A helical minibinder against a Pseudomonadota toxin

A methionine near the C-terminus was the most distinctive residue of the site on this Pseudomonadota toxin, offering a flexible, nonpolar side chain on an otherwise heavily charged surface. The structures and the binding outcomes described here were all computational predictions, and none was measured experimentally.

Target sequence: MPASKRLRISGPARTDLAAIGKYTEREWGADQKRKYLDCIRQCLKSLAQNPALGMHRDDIDQGLKSHPVERHMIFYRESVNEIVIVRILHQSMDVEVNGARS

Starting binder, 84 residues: EQEEEEEEDEEFEELAERFIEKLQRRAEELARKYGFSRSMRKLIIKAFLRLDRAYDDYDPKAFEKEYRRAERLLDKWEEENASR

That methionine, target Met93, was surrounded by Ala27 from the binder's helix 1, Phe36 from the following loop, and Arg41, Ile44 and Phe48 from helix 2. Helix 2 also reached the target's Asp59–Asp61 loop and Arg87. Every swap was in the binder, and each variant was compared with the reference, the best design up to that point.

1. Arg38Lys with Asp57Asn left the ranking essentially unchanged. Neither helix 2 position held a steady target contact before or after, which probably explains the indifference. The starting design remained the reference.

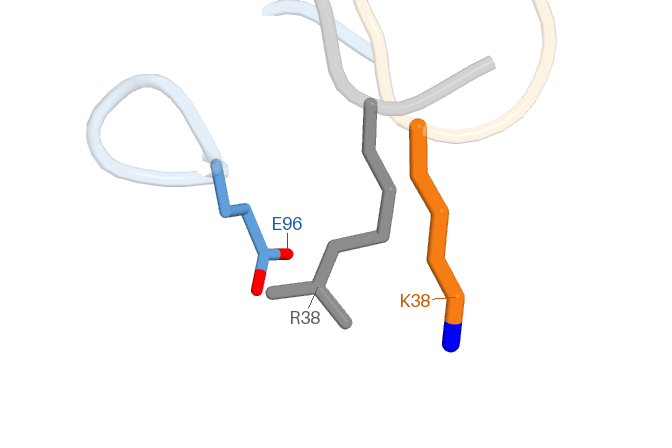
Arg38Lys near target Glu96, with the old side chain gray, the new one orange and target residues blue. Throughout, dashed lines are the polar contacts of just the one model drawn; the text goes by what most predictions agree on, which may be fewer bonds.

2. Ala27Glu with Arg32Ala was predicted to destabilize the complex severely, leaving no reliable binding pose. Arg32 had made no lasting contact, whereas Ala27 had rested against target Met93. A larger, charged side chain plausibly fitted poorly beside that methionine.

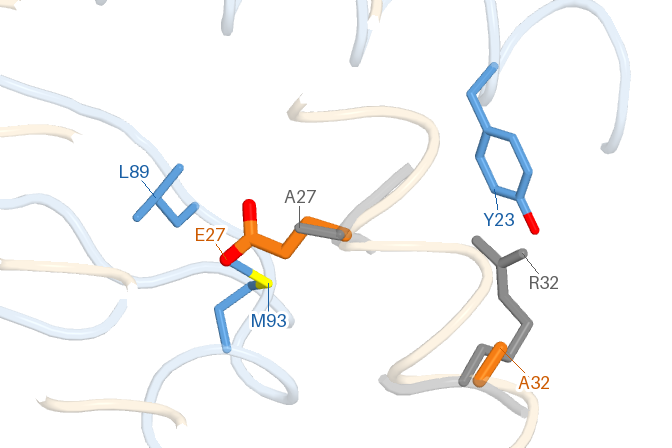
Ala27Glu and Arg32Ala laid onto the reference pose, with target Tyr23, Leu89 and Met93.

3. Glu17Pro with Ala31Gly ranked far lower. Position 17 lost its salt bridge to target Arg14, position 31 its faint touch on target Ser92, and binder Glu21 its salt bridge to target Lys22. Proline and glycine both disfavor helices, so helix 1 may have been unsettled.

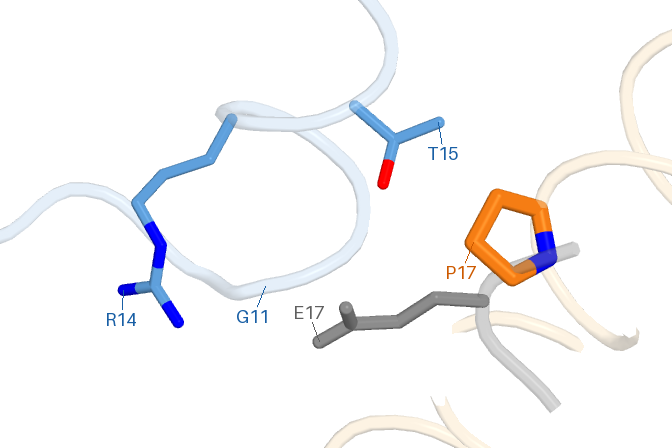
Glu17Pro beside target Gly11, Arg14 and Thr15.

4. Ile20Phe, Arg25Phe and Lys46Arg together were predicted to bind much more weakly. Phe20 kept the contact with target Pro12 and added Thr15, while position 25 stayed unengaged. Arg46 traded side-chain packing against target Ile60 for a hydrogen bond to its backbone, and binder Lys42 exchanged its salt bridge with target Asp59 for a backbone hydrogen bond. These shifts did not clearly explain so large a drop.

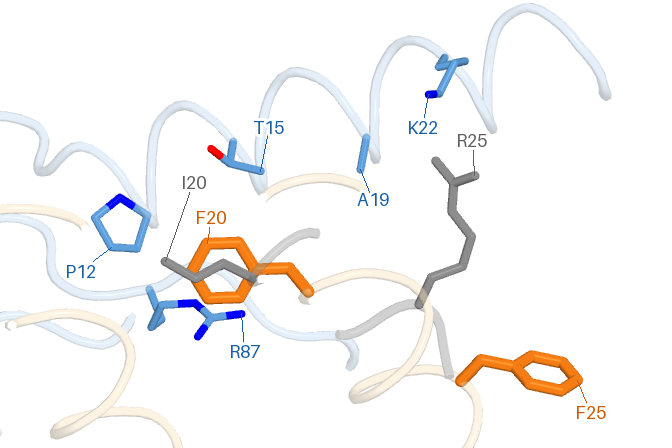
Ile20Phe and Arg25Phe with target Pro12, Thr15, Ala19, Lys22 and Arg87.

5. Glu21Arg with Ala27Val ranked far lower, and the binder could not be placed with confidence. Glu21 had lain against target Ala19 and paired with Lys22, which an arginine would be expected to repel. Valine also added branched bulk beside target Met93, so either swap could have been responsible.

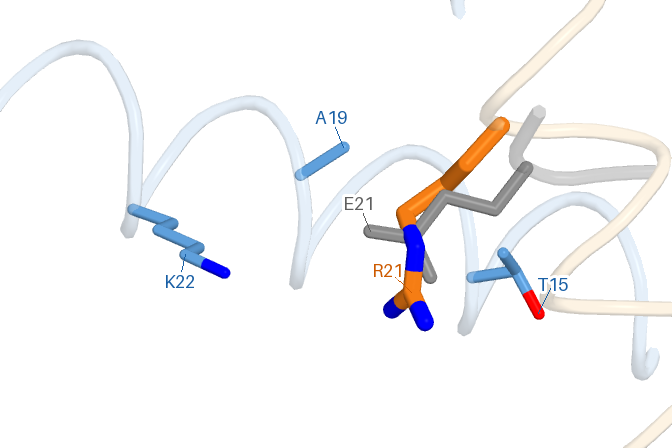
Glu21Arg near target Thr15, Ala19 and Lys22.

6. Ala27Ile with Asp52Gln was predicted to destabilize the complex greatly, and its arrangement became uncertain. Asp52, in helix 2, had touched target Pro12 and formed a salt bridge with Arg87, which neutral glutamine cannot reproduce. Isoleucine may also have crowded target Met93.

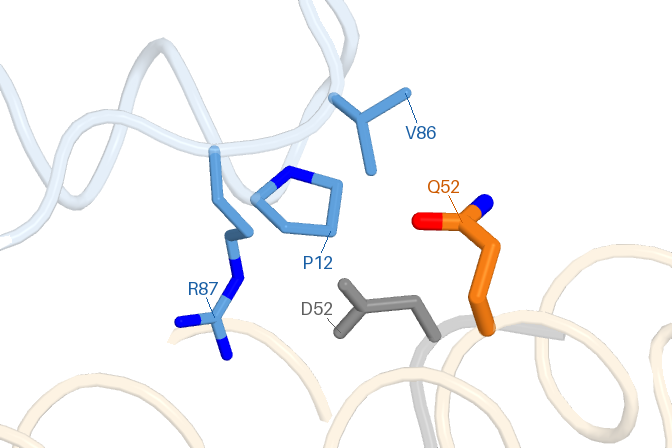
Asp52Gln laid onto the reference pose, with target Pro12, Val86 and Arg87.

7. Ile20Phe with Arg53Pro ranked much lower. Phe20 reached beyond target Pro12 to Thr15 and Arg87, but the binder shifted, and its Glu21 and Lys42 lost their salt bridges. Position 53 had no steady target contact either way, though a proline there could have distorted helix 2.

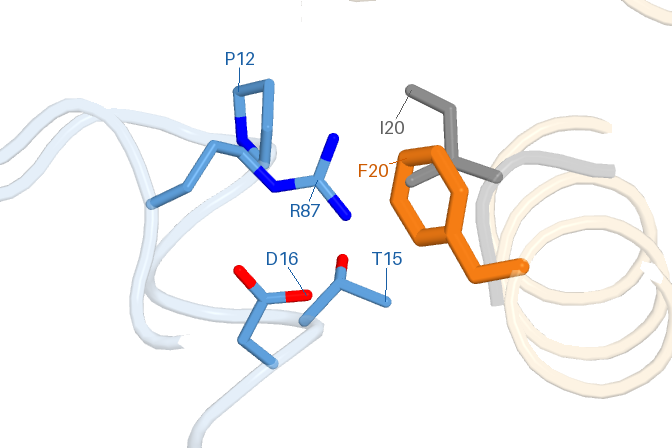
Ile20Phe among target Pro12, Thr15, Asp16 and Arg87.

8. Ala31Trp with the loop swap Ser37Gly was predicted to bind more weakly. Tryptophan lay against target Ser92, which alanine had only brushed, and position 37 stayed uninvolved. However, binder Ala27, Glu28 and Phe48 lost contact with target Met93, His90 and Leu89, respectively, suggesting that the large ring propped the surfaces apart.

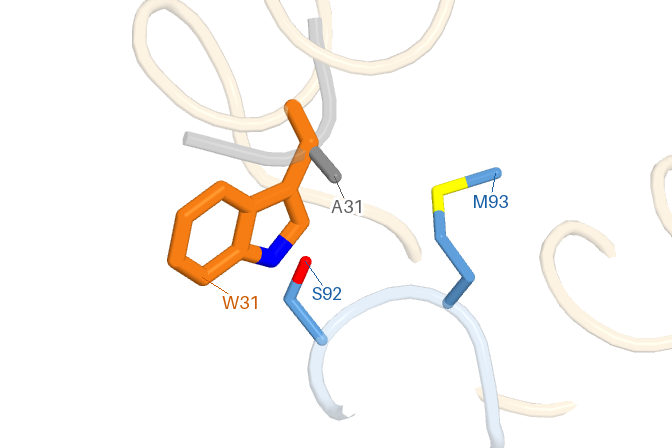
Ala31Trp beside target Ser92 and Met93.

9. Ile45Ala with Lys46Leu ranked far lower and gave no dependable pose. In the middle of helix 2, Ile45 had nestled against target Ile60, Phe75 and Asp94, with Lys46 also leaning on Ile60. Alanine probably left that largely hydrophobic patch unfilled, while leucine removed a positive charge beside an acidic loop.

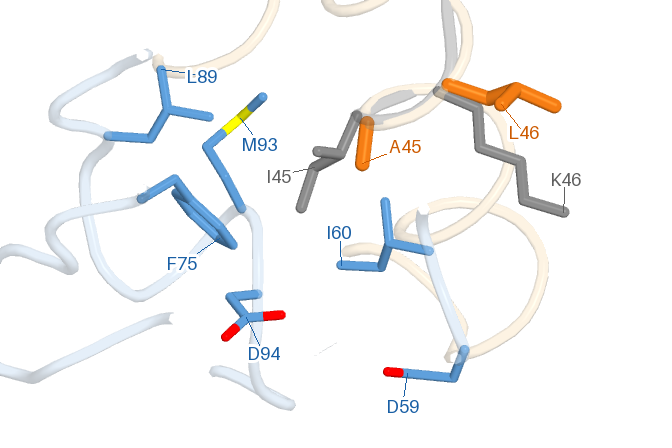
Ile45Ala and Lys46Leu laid onto the reference pose, with target Asp59, Ile60, Phe75 and Asp94.

10. Gln24Val with Lys46Arg was predicted to stabilize the complex, and this variant became the reference. In helix 1, Gln24 had only grazed target Asp16, Arg87 and Leu89, whereas valine made a nonpolar contact with Leu89. Arg46 kept the packing against target Ile60 and added hydrogen bonds to the backbone of Asp59 and Ile60, a role suited to its guanidinium group. Since Lys46Arg also appeared in variant 4, it evidently did not guarantee a gain.

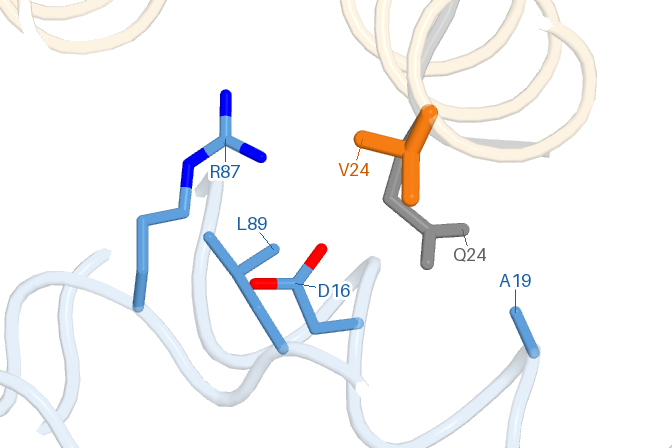
Gln24Val with target Asp16, Ala19, Arg87 and Leu89.

11. Ala31Val, Arg38Lys and Ile44Val together ranked higher, and all were carried into the new reference. Val31 kept the contact with target Ser92, perhaps filling the space without crowding it, and Lys38 had no steady partner. Val44 and binder Phe36 no longer reached target Met93, binder Glu28 moved to it from His90, and Val24 left target Leu89. With so much contact lost, the source of the gain was unclear.

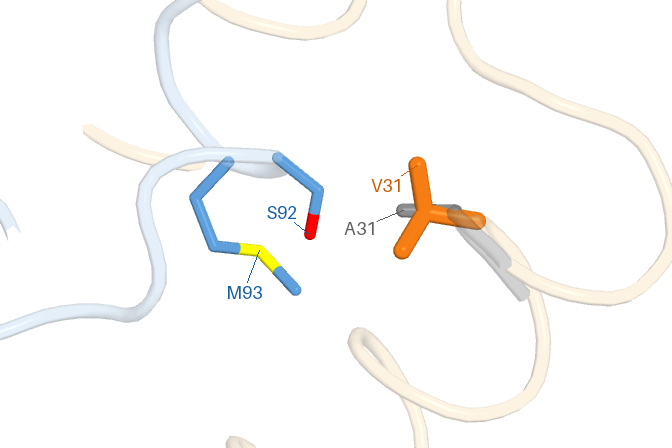
Ala31Val beside target Ser92 and Met93.

12. Glu28Asp, Phe48Tyr and Leu49Ile were predicted to weaken binding sharply, with no trustworthy pose. Glu28 had touched target Met93, Phe48 had lain across target Arg87 and Leu89, and Leu49 had met target Asp61. Each swap was conservative, but a shorter reach, an added hydroxyl or altered branching could have spoiled a close fit.

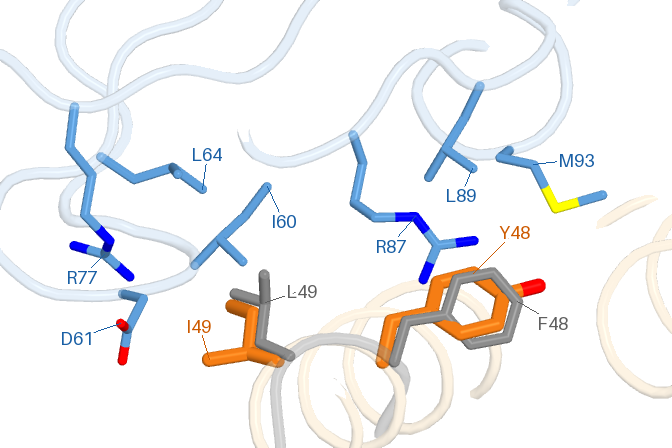
Leu49Ile and Phe48Tyr laid onto the reference pose, with target Asp61, Leu64, Arg87 and Leu89.

13. Glu21Leu with Arg46Leu ranked far lower. Leu21 touched target Thr15 in place of Ala19 and the Lys22 salt bridge. Leu46 touched target Asp61 but gave up the backbone hydrogen bonds to Asp59 and Ile60, and binder Phe48 slipped off target Leu89. Nonpolar contact apparently could not replace the polar interactions.

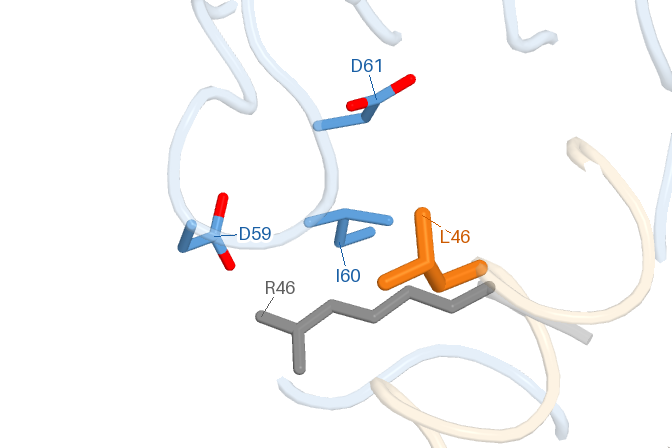
Arg46Leu against target Asp59, Ile60 and Asp61.

14. Arg41Lys with Phe48Tyr was predicted to destabilize the complex heavily, leaving the binder's position unresolved. Arg41 had stretched along target Met93, Asp94 and Val95 and hydrogen-bonded to the Asp94 backbone. Lysine retained the charge but lacked the flat guanidinium group, although the tyrosine beside target Leu89 could equally have been the cause.

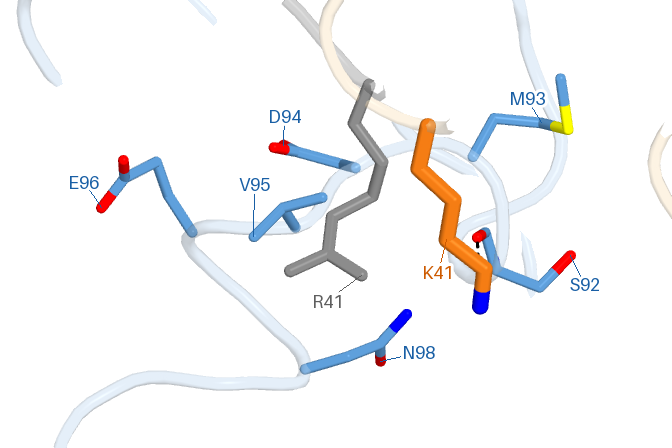
Arg41Lys with target Met93, Asp94, Val95 and Glu96.

15. Glu17Arg, Ala27Val and Arg41Phe ranked much lower, without a credible docking arrangement. In this reference Glu17 only skimmed target Gly11 and Thr15, so the other swaps were likelier causes. Phenylalanine could not donate the hydrogen bond to target Asp94, and valine again enlarged the residue facing target Met93.

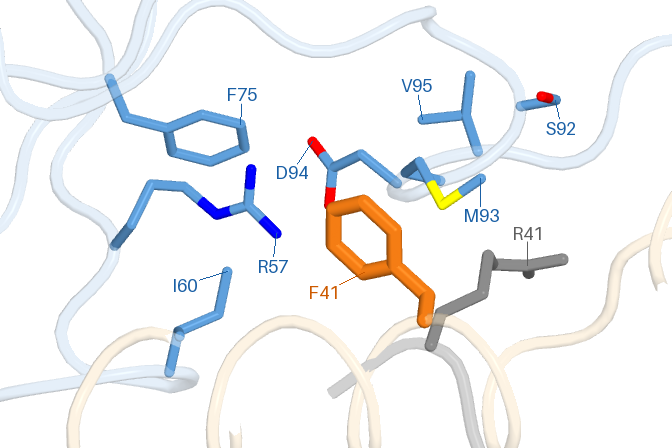
Arg41Phe laid onto the reference pose, with target Phe75, Met93, Asp94 and Val95.

16. Arg41Gln with Phe48Tyr was predicted to bind far more weakly, and no pose could be relied on. Glutamine can donate hydrogen bonds, but it is neutral and may have been too short to reach the target Asp94 backbone. Phe48Tyr never appeared alone, so its share of the loss remained unknown.

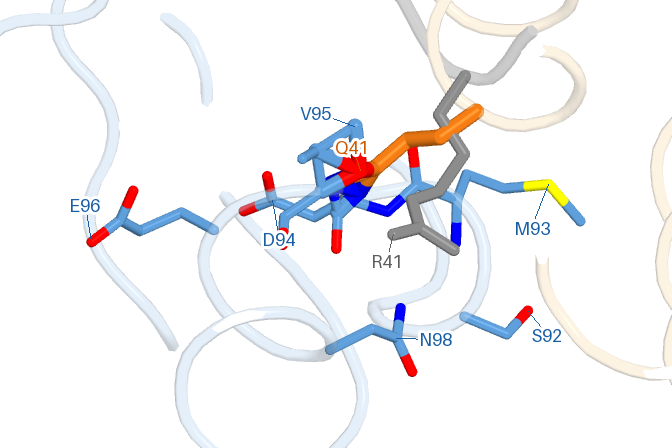
Arg41Gln with target Met93, Asp94, Val95 and Glu96.

17. Val31Phe, Lys42Asn and Asp52Phe ranked far lower, with the binding geometry in doubt. The swaps put a large ring by target Ser92, removed a positive charge next to target Asp59, and eliminated the acid paired with target Arg87. Any of these could have contributed.

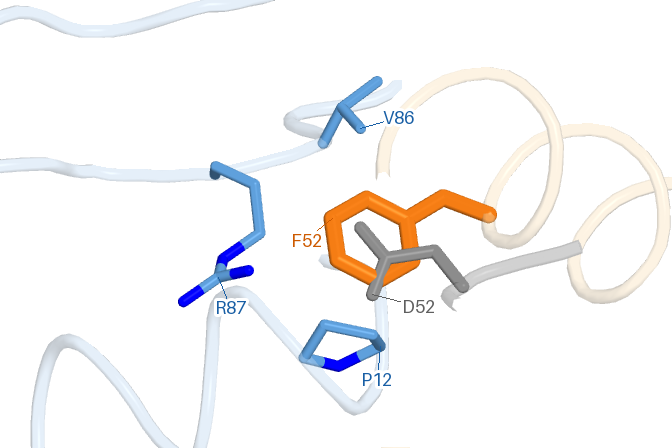
Asp52Phe near target Pro12, Val86 and Arg87.

18. Glu17Gln with Phe48Ile was predicted to destabilize the complex substantially, and the model found no convincing placement. Glu17 had been marginal, so suspicion fell on position 48, where branched isoleucine probably could not match the flat ring lying over target Arg87 and Leu89.

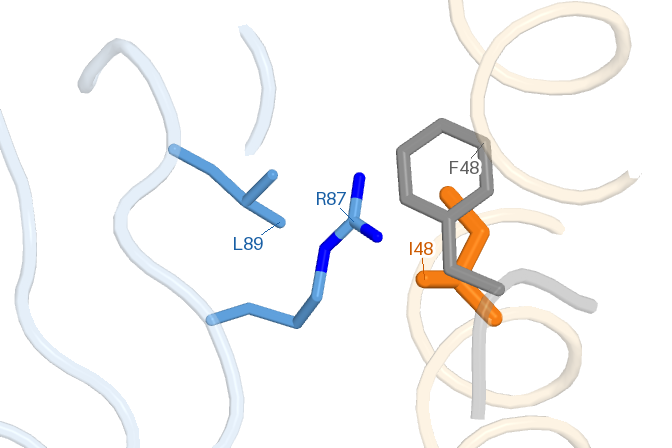
Phe48Ile beside target Arg87 and Leu89.

Variant 11 was the best design overall, carrying Gln24Val, Ala31Val, Arg38Lys, Ile44Val and Lys46Arg. It ranked higher than the starting design, and its interface was predicted with confidence.

Final binder: EQEEEEEEDEEFEELAERFIEKLVRRAEELVRKYGFSKSMRKLVIRAFLRLDRAYDDYDPKAFEKEYRRAERLLDKWEEENASR

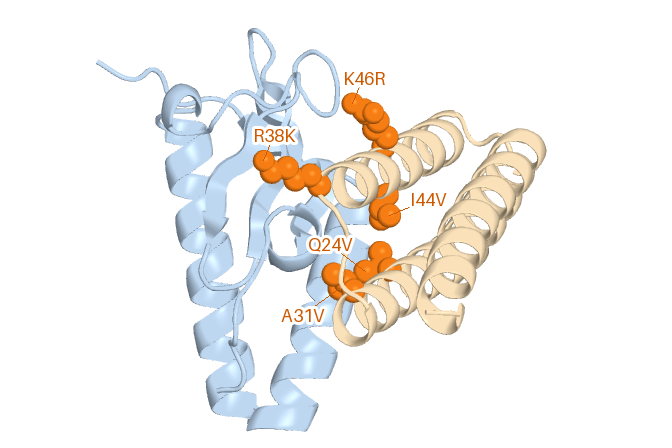
The final complex, with the target pale blue, the binder pale orange and side chains that differ from the start shown as orange spheres.

Because swaps always came in groups, the preferences at individual positions were inferences. In the binder's helix 2, which carried most of the interface, the predictions favored arginine at 41 for the target's Met93–Val95 stretch, a branched hydrophobic residue at 45 for target Ile60 and Phe75, and phenylalanine at 48 over target Arg87 and Leu89. They also favored positive side chains at 42 and 46 along the target's acidic loop, with Arg46 bonding to its backbone, and an acid at 52 for target Arg87.

In helix 1, the predictions favored isoleucine at 20 by target Pro12, an acid at 21 for target Lys22, alanine at 27 against target Met93, and compact valines at 24 and 31. They argued against enlarging position 27, placing aromatic rings at 20 or 31, putting proline in either helix, removing the charges at 21, 46 or 52, and replacing Arg41 or Phe48, even with close relatives.